How can a small helical protein hold on to a surface rich in acidic side chains, with only scattered nonpolar groups between them? Carboxylates need partners to make up for the water they lose on burial, while the carbon-rich patches need a close fit. This site lies mostly on the strands of an actinomycete protein annotated as containing an (S)-ureidoglycine aminohydrolase cupin domain.

Target sequence: MVDHELALPQTMPLEPLPADQVLQGSPLAGTVPLTTVADTEVGVWEMTPGVCTDVETDEVFVVLSGSATVQFEDGTAVELGPGSVVRLYEGEHTTWTVRETLRKIYLA

Starting minibinder sequence: TRRAAARRRRRLRRRLSYNARKIFPRMFARQREEGMGEDEAHELLTRQMEAFLAGDNERLRELTAPEFAAQLEALQ

Modelled complex:
């Protein structure tokens, strides 16, 4: 008998983001992997309020909860909330402004 | 060849966890910003991934700026 339902974590194991990524506040972040489908990892990522930068990898994510804005080098900004679905490409430089703890499912 | 090297990097990348996959692009970007040529940076990245996946932290520290080496070692 296999259990088809994946358990989403109620609490996340969060740690401070590396100092070189932080522009404002003291955001914490962490991940919990859930499964792998055809060499794609599916998991949960969470970040508490703050502003950080990142260099992205190939990924799709779906926002479960929270409020944030992600800005891209080309000046595009995407407002994130529950139900947002976004494609990120490897090498993209981003800035994340998280206003309410952001939790997303990633596929990468 | 360049094509063979790219295939090797893709295979190595697939073995990395999500957290590790997020560190390597930042390292690559830093090395390029510091003036390393693209082919040289890709070759260095390959060696860094191999050392990380092998658990060879001595080699990883030899190849990698201290702040990134620390981040990668924390994932092991």
């Amino acid at each position: 008998m296999v259990d088809h339902e994946l358990a989403l974590p109620q609490t996340m194991p969060l740690e401070p983001l590396p100092a070189d990524q932080v522009l404002q506040g003291s955001p914490l972040a962490g991940t919990v992997p859930l499964t792998t489908v055809a060499d794609t990892e599916v998991g949960v990522w969470e970040m508490t309020p703050g502003v950080c930068t990142d260099v992205e990898t190939d990924e799709v994510f779906v926002v479960l909860s929270g409020s944030a804005t992600v800005q891209f080098e080309d000046g595009t900004a995407v407002e994130l909330g529950p139900g947002s679905v976004v494609r990120l490409y490897e090498g993209e430089h981003t800035t994340w402004t998280v206003r309410e703890t952001l939790r997303k499912i990633y596929l990468a | 060849t360049r094509r063979a090297a790219a295939r090797r990097r893709r295979r190595l990348r697939r073995r990395l966890s999500y957290n590790a996959r997020k560190i390597f692009p930042r390292m690559f970007a830093r090395q390029r910003e510091e003036g390393m040529g693209e082919d040289e940076a890709h070759e260095l990245l390959t060696r860094q991934m191999e050392a990380f996946l092998a658990g060879d932290n001595e080699r990883l520290r030899e190849l990698t700026a201290p702040e990134f080496a620390a981040q990668l070692e924390a994932l092991q």

Nothing here is tested at the bench: all structures and changes in binding are computed. Each design adds replacements to the template, the best binder so far, and is compared with it. Residues belong to the binder unless identified as the target's.

Problem: What happens with methionine in place of Tyr18, arginine in place of Pro25 and isoleucine in place of Gln71?

Solution: This design is predicted to diminish binding sharply, and no reliable pose emerges. In the template, Tyr18 rests against the target's Thr31, Glu59, Tyr106 and Ala108, hydrogen-bonding to Glu59 and, through its backbone, to Glu41. Methionine lacks both ring and hydroxyl. Pro25 and Gln71 lie against the target's Val55 and Pro18 respectively, so their replacement may also contribute.

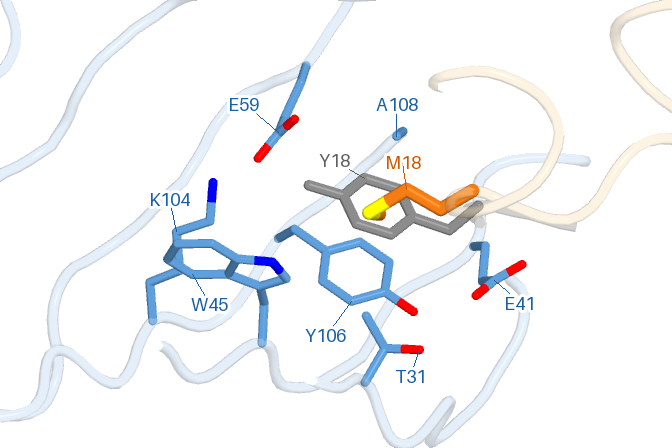
Methionine in place of Tyr18, overlaid on the template's pose near the target's Thr31, Glu59 and Tyr106, with the old side chain gray, the new one orange and target residues blue. The close-ups each come from a single predicted structure, whose polar contacts are dashed; only those that persist from model to model count as bonds in the text.

Problem: How does the binder fare with glutamine in place of Lys22, leucine in place of Arg26 and phenylalanine in place of Glu33?

Solution: Predicted binding is greatly diminished, with no dependable placement. Lys22 forms salt bridges with the target's Asp54 and Glu56. Arg26 pairs with the target's Asp20, hydrogen-bonds to Gln21 and leans on Val55. Neutral side chains cannot supply those charge pairs, a likelier cause than the change at Glu33, which only grazes the target's His93.

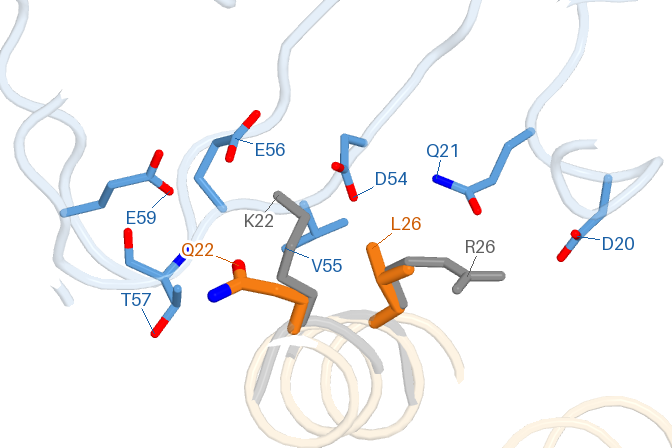
Leucine in place of Arg26 and glutamine in place of Lys22, overlaid on the template's pose near the target's Asp20, Asp54 and Glu56.

Problem: What follows from threonine in place of Arg21 and proline in place of Ala29?

Solution: Together they are predicted to diminish binding severely, leaving the pose uncertain. Threonine is probably too short to reproduce Arg21's hydrogen bond to the backbone of the target's Ala108. Ala29 only brushes the target's Val55 and His93, but proline there could distort the second helix, which carries most of the interface.

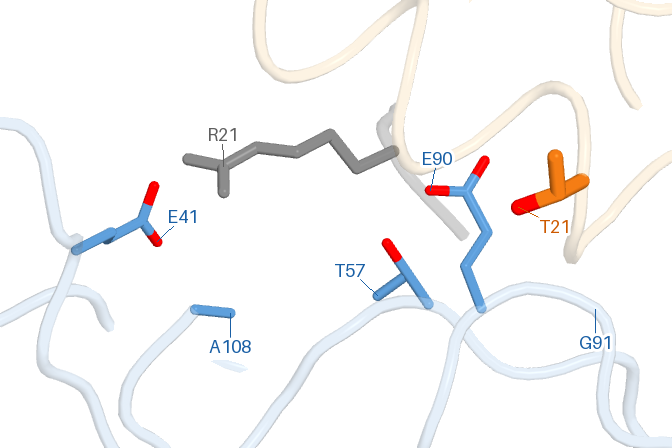
Threonine in place of Arg21, overlaid on the template's pose near the target's Ala108.

Problem: What is the effect of tryptophan in place of Tyr18, leucine in place of Asn19 and histidine in place of Arg26?

Solution: A steep loss of binding is predicted, without a credible pose. Tryptophan is aromatic, but bulkier than tyrosine and missing its hydroxyl. Leucine cannot make Asn19's hydrogen bond to the target's Thr31, and histidine lacks arginine's reach and steady charge. Their separate effects are unknown.

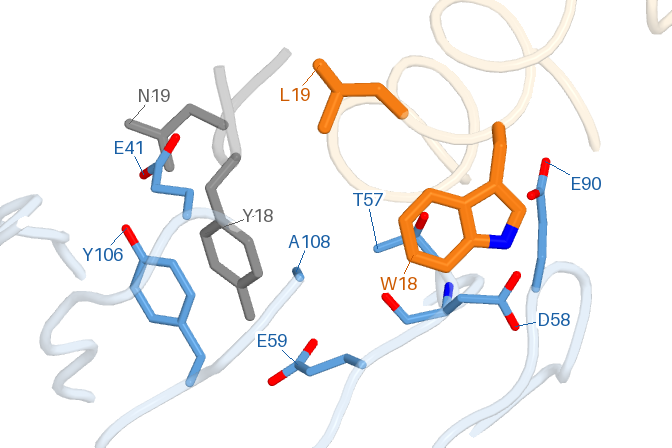
Tryptophan in place of Tyr18 and leucine in place of Asn19, overlaid on the template's pose near the target's Glu41, Glu59 and Tyr106.

Problem: What comes of glutamine in place of Asn19, glutamine in place of Ala20 and lysine in place of His42?

Solution: The combination is predicted to boost binding, and all three replacements enter the template. The contacts do not explain the gain. Gln19 gives up the hydrogen bond to the target's Thr31 and now merely skims it, while positions 20 and 42 make no lasting contact before or after.

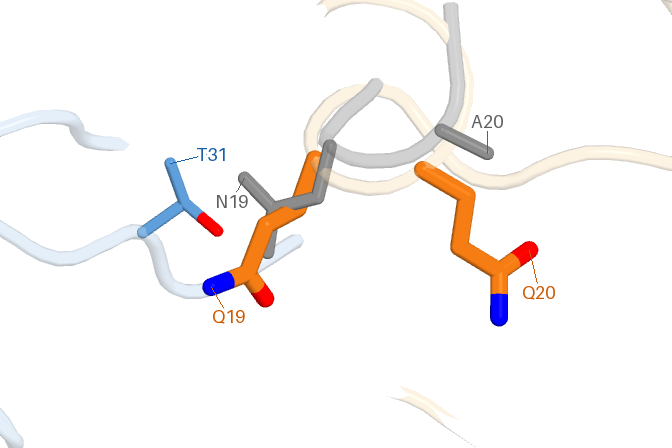
Glutamine in place of both Asn19 and Ala20, shown with the target's Thr31.

Problem: How does this template respond to valine in place of Ile23 and serine in place of Ala29?

Solution: The pair is predicted to diminish binding, so the template stands. Serine turns a faint contact into a hydrogen bond with the target's His93, and neither residue at position 23 steadily touches the target. The loss is unexplained, but shows that an added hydrogen bond does not guarantee a better design.

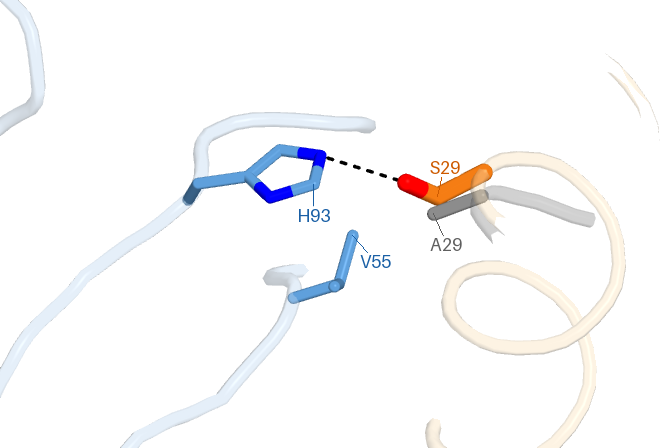
Serine in place of Ala29, with the target's Val55 and His93.

Problem: What about glutamine in place of Arg14 and methionine in place of Glu33?

Solution: Predicted binding is essentially unchanged, and neither replacement is kept. Glancing contacts of Arg14 with the target's Asp39 and of Glu33 with its His93 disappear, as does Arg26's hydrogen bond to the target's Gln21. These interactions apparently contribute little.

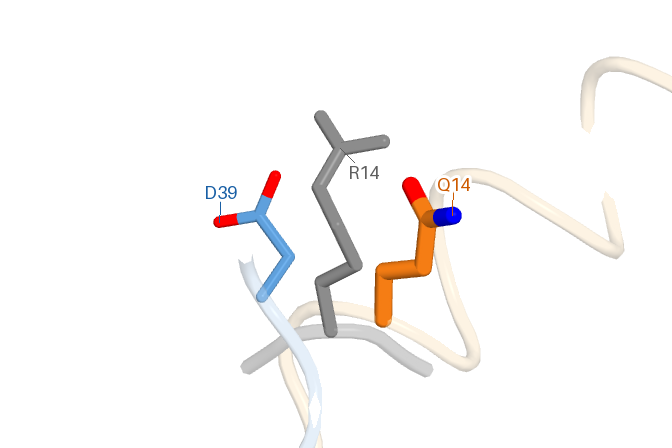
Glutamine in place of Arg14, with the target's Asp39.

Problem: What results from glutamine in place of Tyr18 and tyrosine in place of Phe68?

Solution: They are expected to diminish binding drastically, and the pose becomes unreliable. Glutamine can hydrogen-bond, but offers no broad ring to lay against the target's Thr31, Tyr106 and Ala108. Phe68 hardly reaches the target's Asp20, making position 18 the stronger suspect.

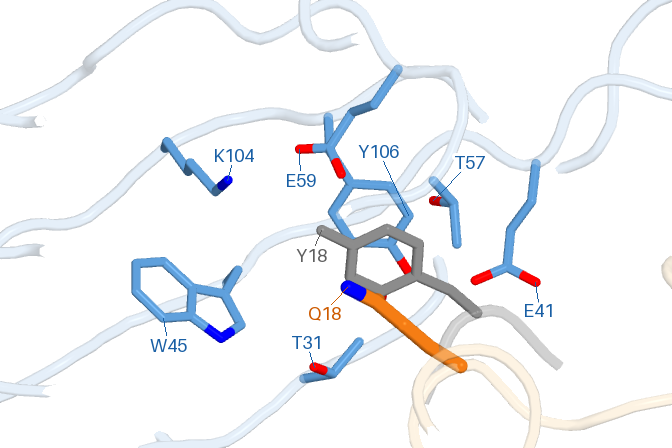
Glutamine in place of Tyr18, among the target's Thr31, Glu41, Glu59 and Tyr106.

Problem: Where do glutamate in place of Lys22 and valine in place of Glu33 lead?

Solution: Binding is predicted to diminish greatly, with no trustworthy pose. Glutamate would face the target's Asp54 and Glu56, exchanging attraction for repulsion. That seems the main cause, since Glu33's marginal contact has already been lost without evident cost.

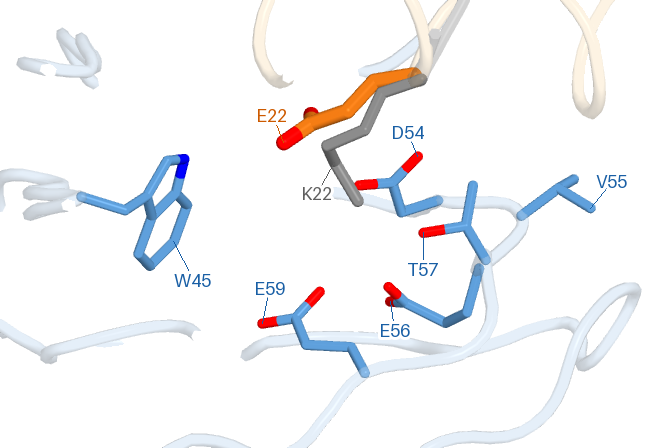
Glutamate in place of Lys22, overlaid on the template's pose near the target's Asp54 and Glu56.

Problem: What changes with valine in place of Ser17 and methionine in place of Gln19?

Solution: The prediction is for much diminished binding and no settled pose. Ser17 and Gln19 only graze the target's Glu41 and Thr31 respectively, so lost contacts explain little. Ser17 sits in the loop just before the second helix, where a branched side chain might disturb the positioning of Tyr18.

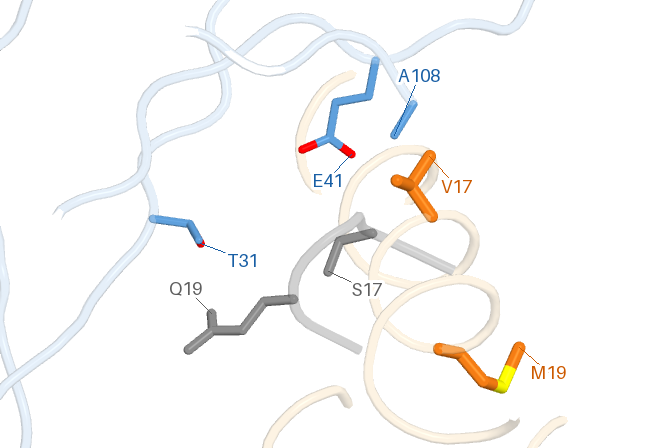
Valine in place of Ser17 and methionine in place of Gln19, overlaid on the template's pose near the target's Thr31 and Glu41.

Problem: How do valine in place of Arg26 and isoleucine in place of Gln71 affect the complex?

Solution: This design is predicted to diminish binding heavily and cannot be placed with confidence. In the current template, Arg26 forms its salt bridge with the target's Asp54 while still contacting Gln21 and Val55. Valine has neither the length nor the charge for this role, although disturbing Gln71 against the target's Pro18 may also matter.

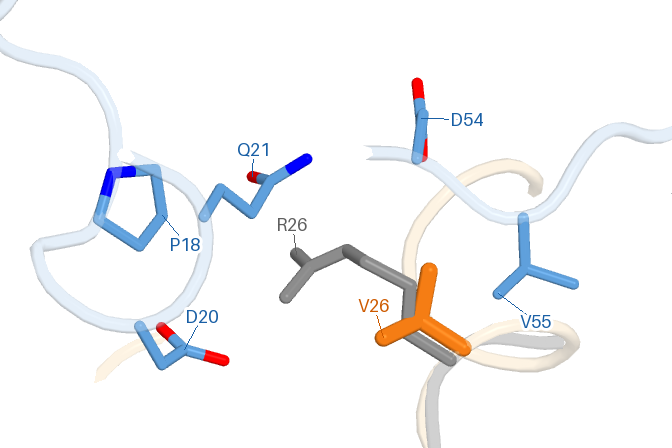
Valine in place of Arg26, overlaid on the template's pose near the target's Gln21, Asp54 and Val55.

Problem: What happens with alanine in place of Pro25 and glutamate in place of Arg47?

Solution: These replacements are predicted to boost binding, and both are carried forward. Ala25 keeps proline's contact with the target's Val55. Ala29 now settles against that valine too, and Lys22 gains a hydrogen bond to its backbone. Removing a proline plausibly lets the helix seat more closely, though position 47, which has no steady target contact, could help indirectly.

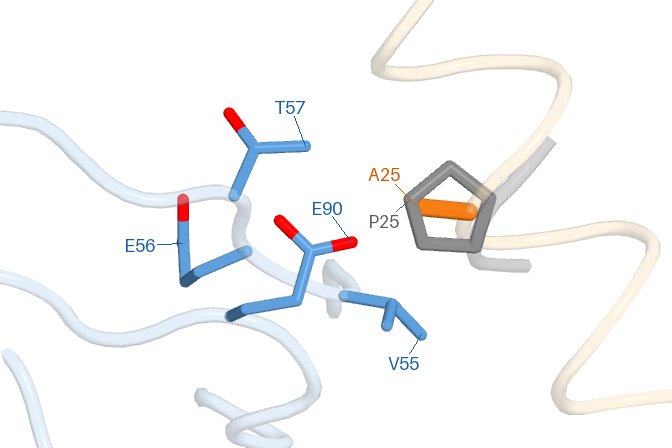
Alanine in place of Pro25, with the target's Val55, Glu56 and Thr57.

Problem: What is the outcome of valine in place of Ala29 and arginine in place of Glu33?

Solution: Diminished binding is predicted, and the template stays. Val29 touches the target's His93 as well as Val55, and Arg33 hydrogen-bonds to that histidine. The extra contacts do not account for the decline; valine's branched shape may suit this helical position poorly.

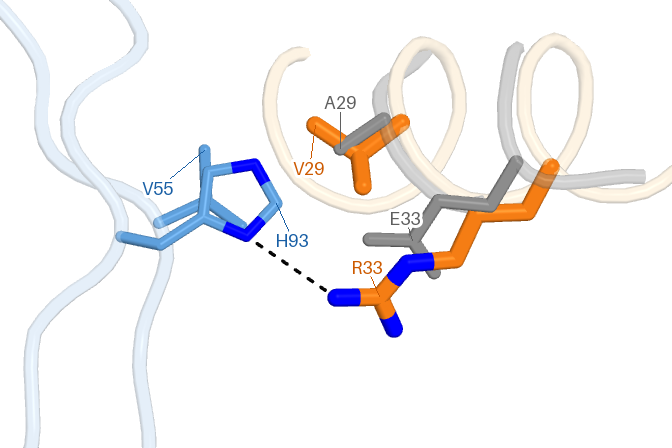
Valine in place of Ala29 and arginine in place of Glu33, with the target's Val55 and His93.

Problem: What follows from arginine in place of Tyr18, serine in place of Lys22 and methionine in place of Arg26?

Solution: The set is predicted to diminish binding profoundly, and no convincing pose remains. Arginine might seem suited to the target's Glu59, but cannot copy tyrosine's ring packing. Serine and methionine meanwhile remove the positive charges that pair with the target's Asp54 and Glu56.

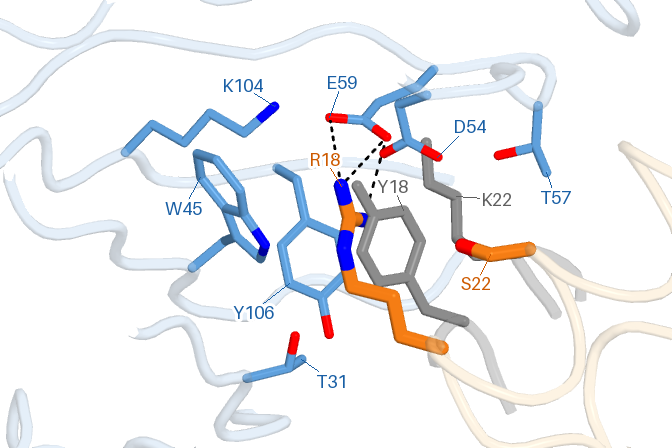
Arginine in place of Tyr18 and serine in place of Lys22, near the target's Asp54, Glu59 and Tyr106.

Problem: How do valine in place of Ile23 and serine in place of Ala29 fare on the current template?

Solution: Here they are predicted to boost binding, and both join the template. Ser29 stays against the target's Val55 while hydrogen-bonding to His93; Val23 makes no steady contact. The same pair lowered predicted binding before Ala25 and Glu47 arrived. Perhaps the reseated helix now lets serine serve both neighbours at once.

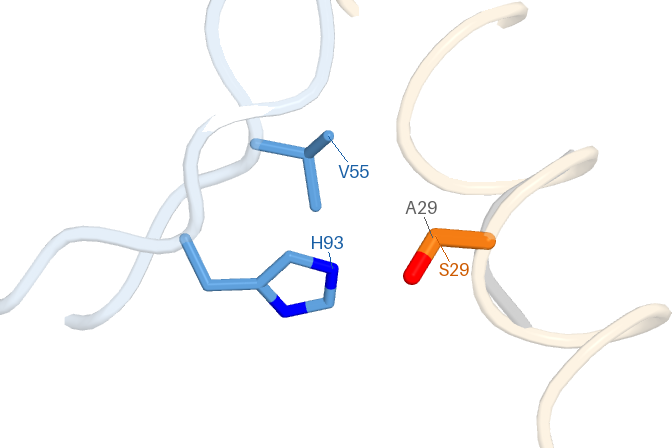
Serine in place of Ala29, beside the target's Val55 and His93.

Problem: What comes of aspartate in place of Gln19, leucine in place of Lys22 and isoleucine in place of Glu33?

Solution: Binding is expected to diminish sharply, with the pose unresolved. Gln19 and Glu33 make only slight contacts, but leucine cannot sustain Lys22's salt bridges to the target's Asp54 and Glu56. Aspartate also adds negative charge near an acidic surface, possibly compounding the loss.

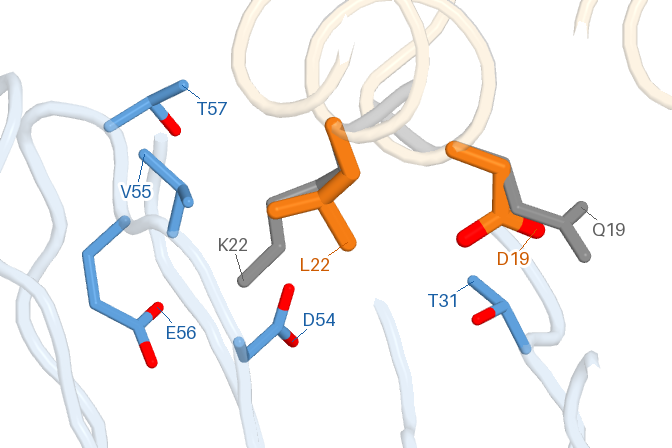
Leucine in place of Lys22 and aspartate in place of Gln19, overlaid on the template's pose near the target's Thr31, Asp54 and Glu56.

Problem: What about isoleucine in place of Tyr18, arginine in place of Phe68 and histidine in place of Gln71?

Solution: Although a pose survives, predicted binding is greatly diminished. Ile18 keeps the backbone hydrogen bond to the target's Glu41 and rests against Tyr106 and Ala108, but loses Thr31 and Glu59. Positions 68 and 71 lose touch with the target. An unfavourable approach of Glu67 to the target's Asp20 also disappears, evidently without making up the difference.

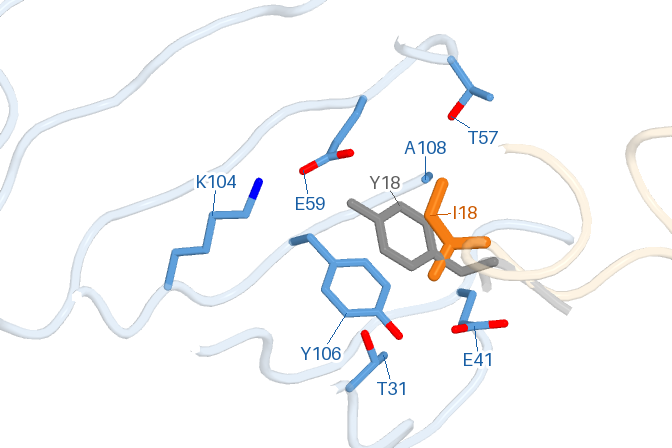
Isoleucine in place of Tyr18, among the target's Glu41, Glu59, Tyr106 and Ala108.

Problem: What results from alanine in place of Gln19, valine in place of Ala25 and alanine in place of Ser29?

Solution: This design is predicted to diminish binding, so none is kept. Ala19 still skims the target's Thr31, and Val25 and Ala29 both contact its Val55, but the hydrogen bond to the target's His93 is gone. That loss, or valine's added bulk, could be responsible.

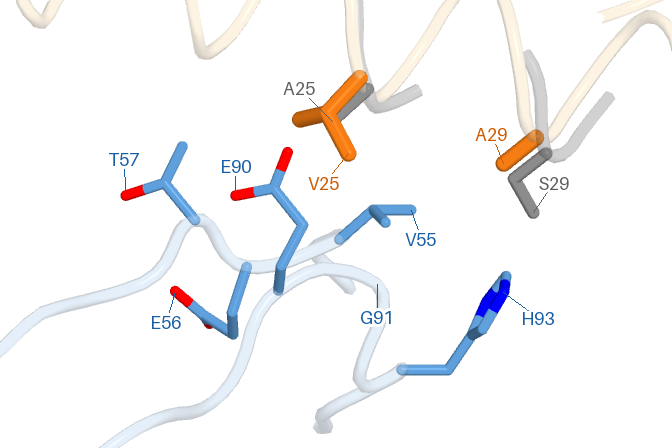
Valine in place of Ala25 and alanine in place of Ser29, with the target's Val55 and His93.

The best design overall carries Gln19, Gln20, Val23, Ala25, Ser29, Lys42 and Glu47. It has a confidently modelled interface and is predicted to bind far better than the starting binder.

Final sequence: TRRAAARRRRRLRRRLSYQQRKVFARMFSRQREEGMGEDEAKELLTEQMEAFLAGDNERLRELTAPEFAAQLEALQ

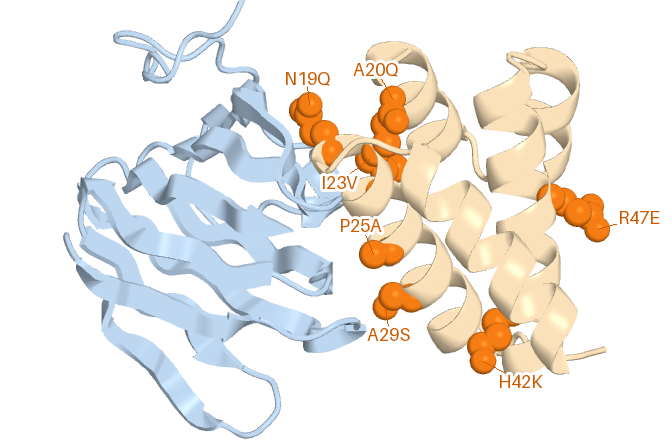
The final complex, with the target pale blue, the binder pale orange and side chains that differ from the start as orange spheres.

What does this target want from a binder? Bearing in mind that replacements always come in groups, the predictions favor a helix with tyrosine at position 18, laying its ring against the target's Thr31, Tyr106 and Ala108 and hydrogen-bonding to Glu59. They favor long, positive side chains facing the target's acids: Lys22 for Asp54 and Glu56, Arg26 for Asp54, and Arg30, never varied, for Asp20. Small residues suit the target's Val55, with alanine at position 25 and, in that setting, serine at 29 to reach His93. Gln71 adds contact with the target's Pro18.

The predictions argue against replacing Tyr18, removing the positive charge at 22 or 26, or putting proline or valine at 25 or 29. Extra contacts alone are no assurance of better predicted binding.